Student: How does a binder grip a surface where acidic and basic side chains sit among small nonpolar groups and the backbone of a loop? Charged and polar groups give up water when they are covered, and that has a cost. The site in question belongs to a thiamine-binding protein domain-containing protein from the TACK group, and the binder is a nanobody.

The target sequence is: MAKMVVSLSVTPLGTGSTHLSSYVRAATEVLRELGVKYRTAAGFTDIELDDYATLAEILKRIEARLEAMGVKRLDYIIKIDRRMDQELTIEGKIAKVER

The starting nanobody is: EVQLVESGGGVVQPGGSLRLSCAASGSTSSIVVMYWYRQAAGIERELIATINKMDYENYVDSVKGRFTISRDNSENTMYLQMNSLRAEDTGLYYCAAILSIFDLQNPYWGQGTLVTVSS

Predicted starting complex, target first:
Amino acid sequence: MAKMVVSLSVTPLGTGSTHLSSYVRAATEVLRELGVKYRTAAGFTDIELDDYATLAEILKRIEARLEAMGVKRLDYIIKIDRRMDQELTIEGKIAKVER
Amino acid sequence: EVQLVESGGGVVQPGGSLRLSCAASGSTSSIVVMYWYRQAAGIERELIATINKMDYENYVDSVKGRFTISRDNSENTMYLQMNSLRAEDTGLYYCAAILSIFDLQNPYWGQGTLVTVSS
Repeated sequence: MAKMVVSLSVTPLGTGSTHLSSYVRAATEVLRELGVKYRTAAGFTDIELDDYATLAEILKRIEARLEAMGVKRLDYIIKIDRRMDQELTIEGKIAKVER
Repeated sequence: EVQLVESGGGVVQPGGSLRLSCAASGSTSSIVVMYWYRQAAGIERELIATINKMDYENYVDSVKGRFTISRDNSENTMYLQMNSLRAEDTGLYYCAAILSIFDLQNPYWGQGTLVTVSS
């Protein structure tokens, strides 16, 4: 089966703080604990996933961590790039390079 | 129903290297993520490295570039190669494994192997 790449951005709202690095670090810790392959870039983190259940678990755990840090409102942006075919081409290697 | 046994700990000089092993037995084909944790005296356990069933590796910043996690599926053994060791790396090193990402609260643990980095 083809895998998916999820681009995730999580923005805490109403915190009154401009120091977002601690929230980004907490989200990164969730990804590390789940053992998923990810790459963090400006504004988004790309995550390689095999199923939607794992995505749901990521969101649940990130939310729990940020809530424990005092966050009361979150804005998520999620882009899912899902391949249904199993063909690998030179363009497919470009997707692998983005790991 | 997984058993984990660490080995390879010891005493080493700063700047030195050690390789830790974690031998897994039991339902090893069900393992989805394996971990290395460390615990210094009086401090909570710290996750330092992960490896999943696709061999994707993740590290905390304090060990990135110095430690390498790997595994040998034919031997059901995970390794931690530790280079450029520092005094702050002293502690008890545990391996851990989970059989489901939905059950992160109930990992299987090894007994730990002691690493001492002494000047």

Tutor: We can compare substitutions one by one, each made on the running best and judged against it. All structures and binding effects here are predicted by computation, not measured. Numbering runs sequentially along each chain and follows no antibody scheme.

Student: The first design is N58S, in CDR2. The binder's Asn58 rests against the target's Arg32. What does serine do?

Tutor: It is far inferior by the score. No reliable binding arrangement emerges, so there are no new contacts to interpret. Serine may be too short to lie against the arginine as asparagine does.

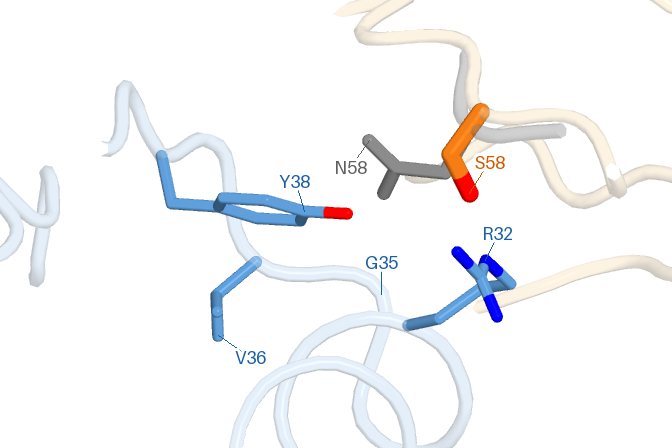
N58S with target Arg32, Gly35, Val36 and Tyr38; in close-ups the old side chain is gray, the new one orange and the target's residues blue. The close-ups each come from a single predicted structure, whose polar contacts are dashed; the text counts only contacts that most of the models share.

Student: Nearby in CDR2, Tyr56 lies against the target's Lys37. How does Y56A fare?

Tutor: The calculation strongly disfavors it and cannot place the nanobody with confidence. An aromatic ring offers a broad face to the hydrocarbon stem of a lysine, and alanine's methyl group probably cannot replace that surface.

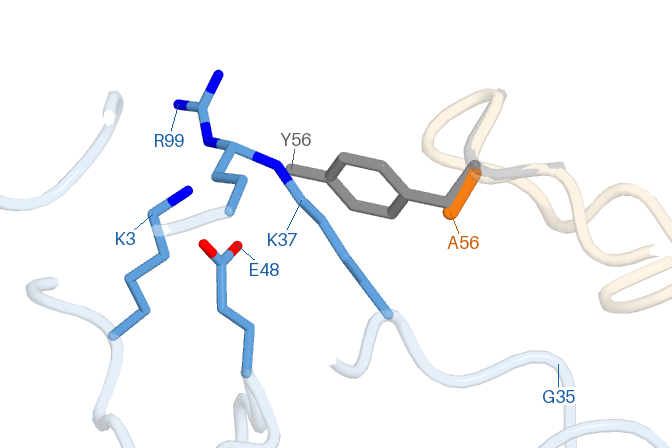
Y56A laid onto the earlier design's pose, with target residues including Gly35, Lys37 and Glu48.

Student: In CDR1, Val33 touches Gly35 in a target loop. What about V33H?

Tutor: This design is much inferior by the score, and its placement is uncertain. Glycine has no side chain and lets a partner come close to the backbone, so the larger, more polar histidine may not fit where valine does.

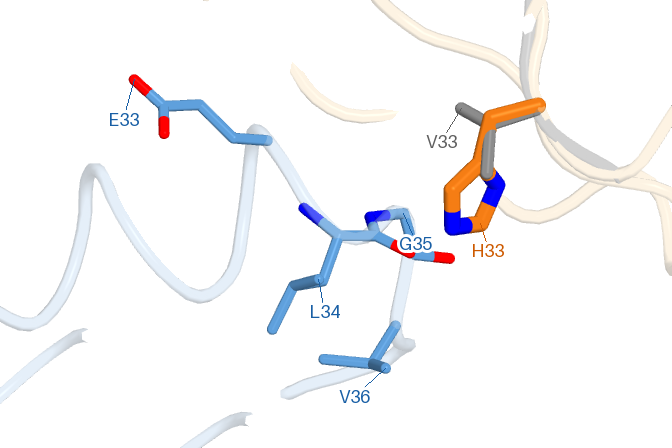
V33H laid onto the earlier design's pose, with target Glu33, Leu34, Gly35 and Val36.

Student: Y56Q puts a long polar side chain in place of the ring beside the target's Lys37. What happens?

Tutor: It is heavily disfavored by the calculation, again without a dependable complex. Since neither alanine nor glutamine stands in for tyrosine, the ring's size or flatness seems to matter. The starting design remains the running best.

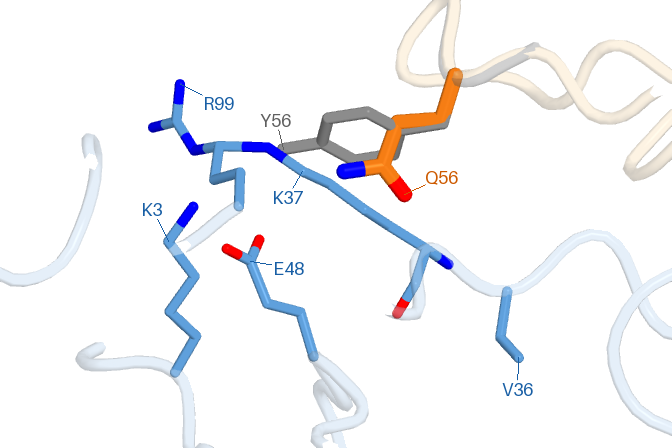
Q56 from Y56Q laid onto the earlier design's pose, with target residues including Val36, Lys37 and Glu48.

Student: In CDR3, Gln105 only grazes the target's Arg61. How does Q105E compare?

Tutor: It is superior by the score and becomes the running best. Glu105 forms a salt bridge with that arginine, and elsewhere the binder's Met54 comes against the target's Met1. Glutamate has nearly the shape of glutamine, so the likely source of the gain is a negative charge beside a positive one.

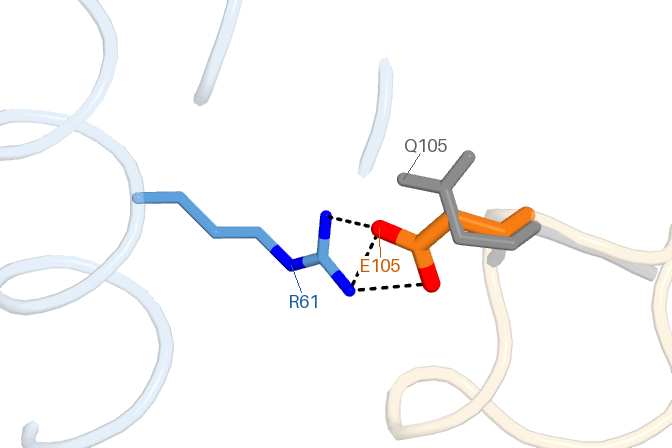
Q105E with target Arg61.

Student: With Glu105 in place, the neighboring Leu104 nestles against the target's Glu33, Leu34 and Arg61. What does L104P do?

Tutor: The calculation disfavors it. Of those partners, Pro104 keeps only Arg61, and the binder's Met54 also loses its contact with the target's Met1. Proline reaches less far and restricts the backbone, either of which could loosen the fit.

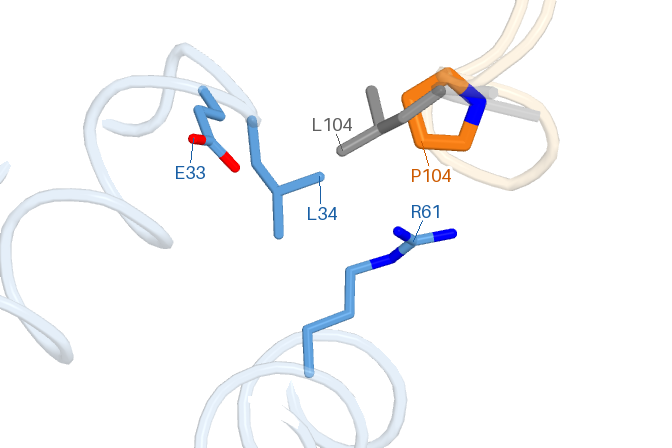
L104P with target Glu33, Leu34 and Arg61.

Student: In the running best, Asn58 touches and hydrogen-bonds to the target's Arg32 and Tyr38. How about N58D?

Tutor: That design is favored by the calculation, so Asp58 is carried forward with Glu105. It lies against both target residues, keeps the hydrogen bond to Tyr38 and makes a salt bridge with Arg32. Unlike serine, aspartate preserves asparagine's outline, which probably lets it add charge attraction without giving up fit.

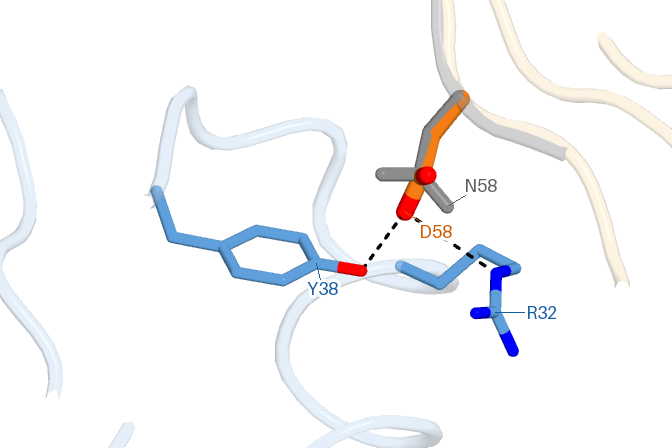
N58D with target Arg32 and Tyr38.

Student: Pro107, in CDR3, has no consistent contact with the target. What comes of P107K?

Tutor: By the score it is superior, and Lys107 joins Asp58 and Glu105 in the running best. The lysine lies along the target's Glu33 and forms a salt bridge with it. Its length apparently carries a positive charge to an acid beyond proline's reach, though freeing the backbone could also contribute.

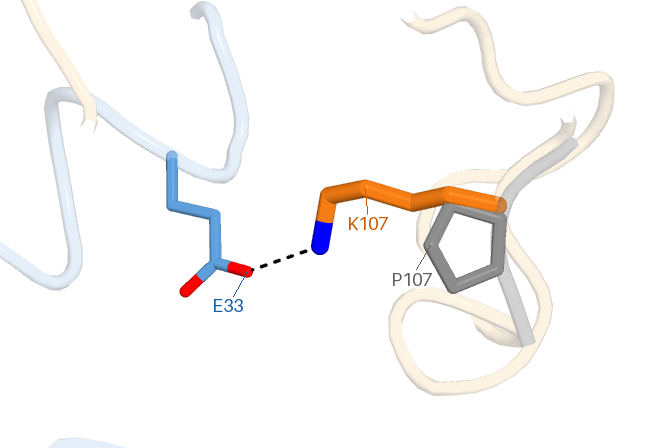
P107K with target Glu33.

Student: Asn52, in CDR2, hydrogen-bonds to the backbone of the target's Gly35. N52Q lengthens the side chain by one carbon. What is the result?

Tutor: It is inferior by the score. Gln52 merely brushes that glycine, and the hydrogen bond is gone. A backbone partner has little freedom to adjust, so the same amide on a longer stem probably misses the required distance and angle.

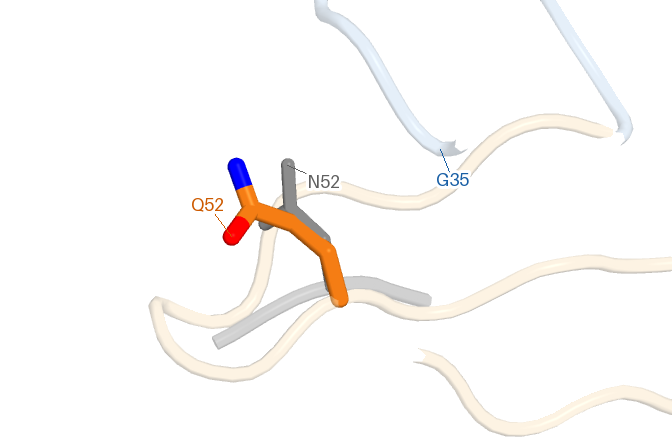
N52Q with target Gly35.

Student: Ile101, in CDR3, sits against Thr54 on a target helix. How does I101F do?

Tutor: The calculation disfavors it by a wide margin. Phe101 contacts the target's Leu34 instead. Meanwhile the binder's Thr50 comes to rest against the target's Arg32 but loses its hydrogen bond to that residue's backbone. The bulky ring may alter how the nanobody sits, with effects reaching CDR2.

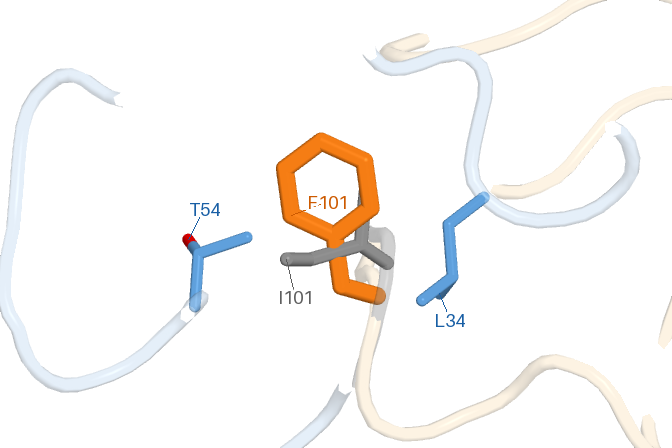
I101F with target Leu34 and Thr54.

Student: E105D shortens the binder's acid that pairs with the target's Arg61. Does the length matter?

Tutor: The two designs are about level by the score, and Glu105 stays. Aspartate makes the salt bridge too, perhaps because a flexible arginine can meet an acid of either length.

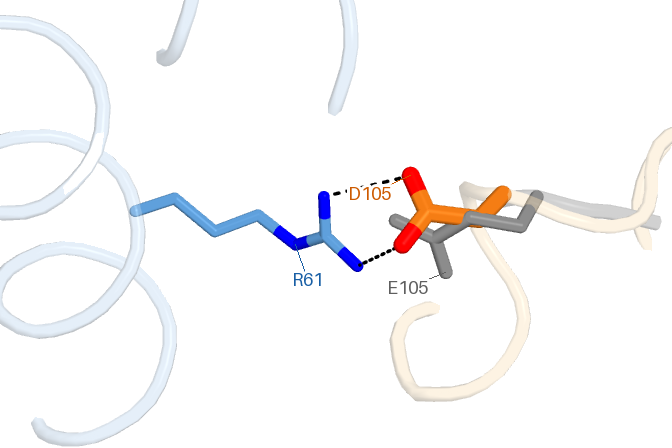
E105D with target Arg61.

Student: Met54, in CDR2, now makes only glancing contact with the target's Met1. What about M54D?

Tutor: The calculation has no real preference, so Met54 is retained. Asp54 finds no lasting partner on the target. This position seems to contribute little with either side chain.

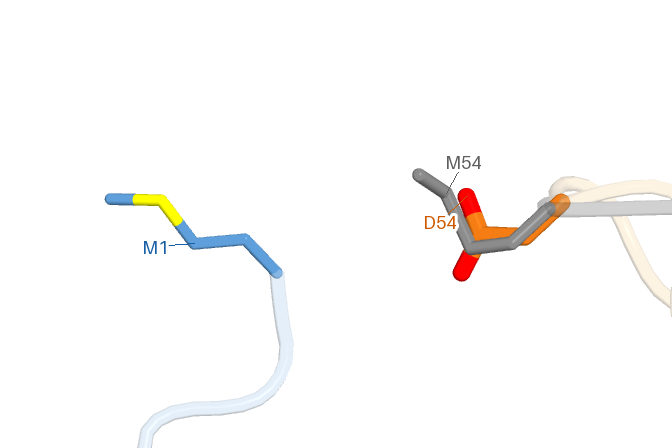
M54D with target Met1.

Student: Thr50, also in CDR2, hydrogen-bonds to the backbone of the target's Arg32. What happens with T50W?

Tutor: It is far inferior by the score, with no trustworthy model of the complex. Threonine must be close to the target to make that bond, and the space is probably too small for tryptophan's double ring.

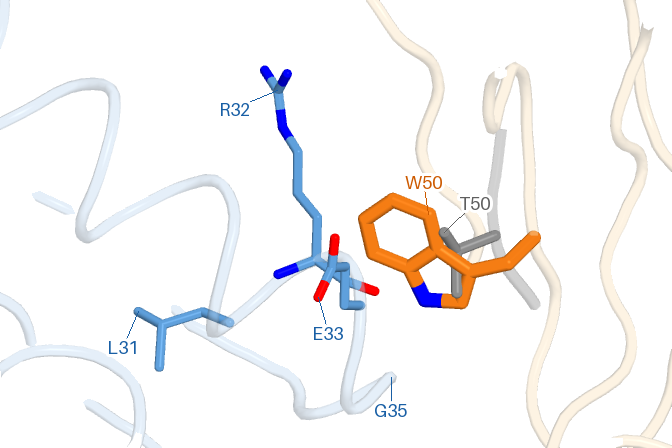
T50W with target Leu31, Arg32, Glu33 and Gly35.

Student: The binder's Tyr35, in CDR1, leans on the target's Glu33 and hydrogen-bonds to its backbone. How does Y35R fare?

Tutor: It is strongly disfavored by the calculation, and the nanobody has no well-defined position on the target. Arginine near glutamate sounds attractive, but opposite charge evidently is not enough. Tyrosine probably suits the spot because its rigid ring both provides a contact surface and holds a hydroxyl at the backbone.

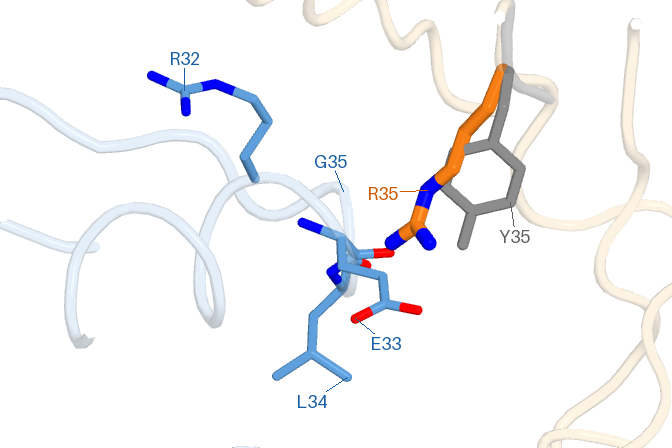
Y35R laid onto the earlier design's pose, with target Arg32, Glu33, Leu34 and Gly35.

Student: E105T replaces the glutamate that bridges to the target's Arg61 with a small, neutral, polar residue. How does that compare?

Tutor: This design is inferior by the score. Thr105 makes no sustained contact with the target, and the missing salt bridge is the simplest explanation.

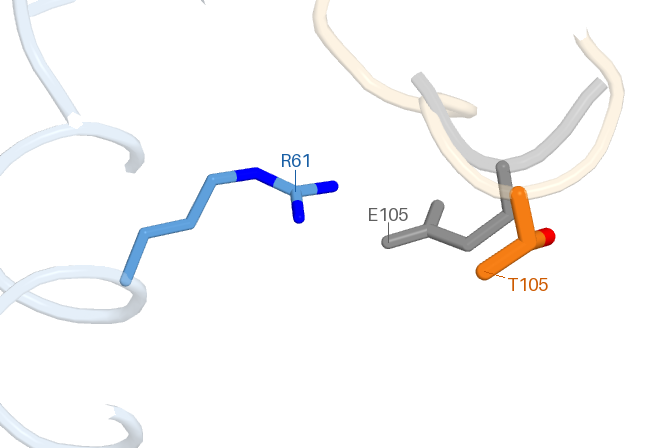
E105T with target Arg61.

Student: And E105I, which trades that same partner of the target's Arg61 for a hydrocarbon side chain?

Tutor: The calculation disfavors it sharply. Ile105 also fails to engage the target. Taken together, glutamine, threonine and isoleucine suggest that the charge shared by glutamate and aspartate is what counts. The contacts do not explain why isoleucine costs more than threonine.

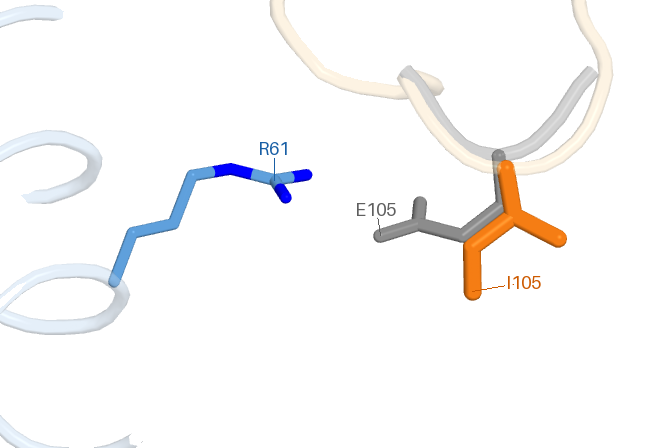
E105I with target Arg61.

Student: T50Q offers an amide in place of the hydroxyl that bonds to the backbone of the target's Arg32. What follows?

Tutor: By the score it is greatly inferior. Gln50 touches that arginine without making the backbone bond, and the nanobody shifts on the target. The longer side chain may be accommodated only by moving the whole binder.

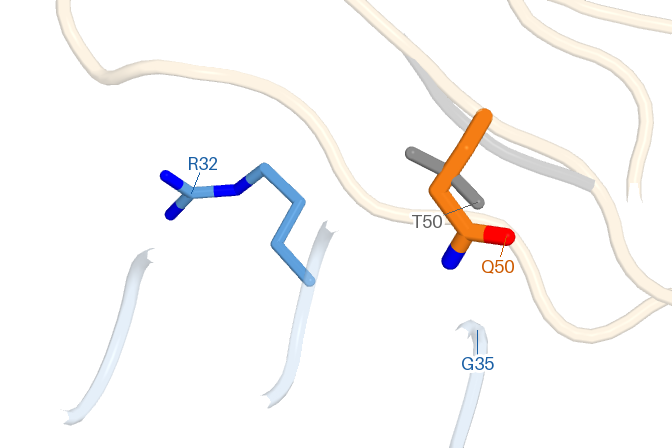
T50Q with target Arg32 and Gly35.

Student: What about L104R, at the CDR3 leucine that contacts the target's Glu33, Leu34 and Arg61?

Tutor: It is disfavored by the calculation. Arg104 brings its positive charge close to the target's Arg61. The binder's Ile101 gains contact with target Leu34, and its backbone hydrogen-bonds to target Arg61. However, the binder's Glu105 loses its salt bridge, and its Lys107 loses both packing and charge pairing with target Glu33. Repulsion plausibly rearranges the loop, and with the proline result this points to a need for leucine's nonpolar reach.

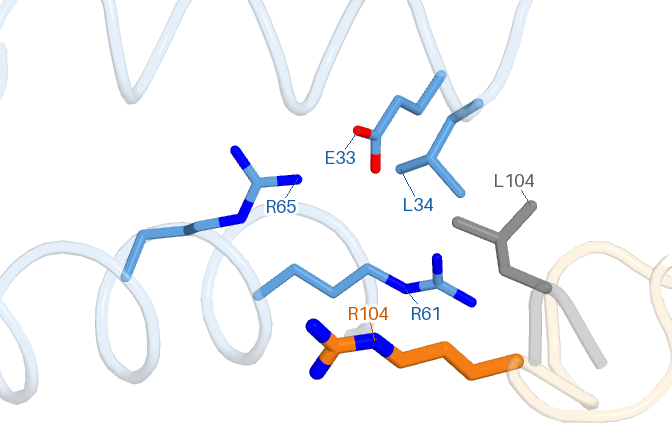
L104R with target Glu33, Leu34, Arg61 and Arg65.

Student: T50H puts a polar ring where the binder's threonine bonds to the backbone of the target's Arg32. How does it do?

Tutor: It is far inferior by the score. His50 keeps the backbone bond and presses against the target's Arg32 and Gly35. But the binder's Leu47 no longer touches target Glu33, and its Asp58 no longer sits snugly against target Arg32 and Tyr38. The hydrogen bond alone is therefore not sufficient. Tryptophan, glutamine and histidine are all larger than threonine, so crowding is the likeliest common cause.

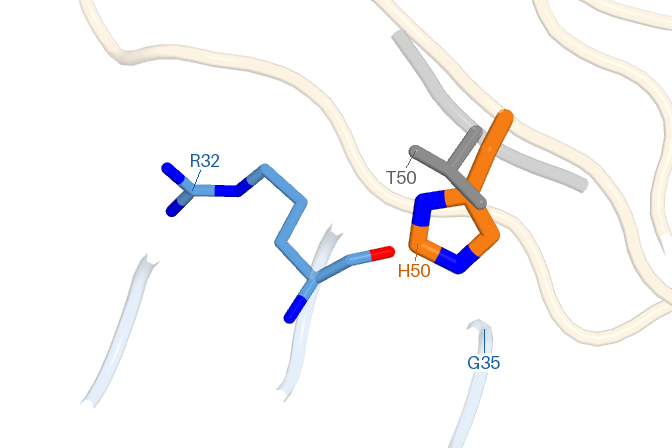
T50H with target Arg32 and Gly35.

Student: Which design ranks highest overall?

Tutor: The one combining N58D, Q105E and P107K. It is far superior to the starting design by the score, and its interface is predicted with moderate confidence. Whether it really binds is unknown.

Its sequence is: EVQLVESGGGVVQPGGSLRLSCAASGSTSSIVVMYWYRQAAGIERELIATINKMDYEDYVDSVKGRFTISRDNSENTMYLQMNSLRAEDTGLYYCAAILSIFDLENKYWGQGTLVTVSS

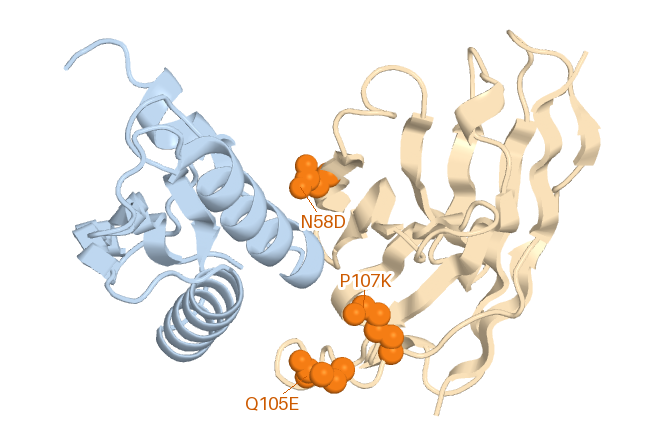
The whole final complex, with the target pale blue, the binder pale orange, and the side chains from N58D, Q105E and P107K as orange spheres.

Student: So what does this target want from a binder?

Tutor: The predictions favor a close fit along the target's backbone from Arg32 to Gly35. On the binder, that means hydrogen bonds from a small Thr50, an aromatic Tyr35 and a short Asn52, with a compact Val33 alongside. They also favor the binder's Tyr56 ring against target Lys37, and aliphatic side chains in CDR3: Ile101 against target Thr54, and Leu104 against target Glu33, Leu34 and Arg61. The binder's Leu47, Val60 and Phe102 add nonpolar contact, though no substitution tests them.

Around that fit, the predictions favor opposite charges: binder Asp58 for target Arg32, an acid of either length at binder position 105 for target Arg61, and binder Lys107 for target Glu33. On the binder, they argue against extra bulk at 33, 50, 52 or 101, losing the ring at 35 or 56, serine at 58, proline or arginine at 104, and a neutral residue at 105. Charge is expected to help where it reaches a partner and leaves the existing fit intact.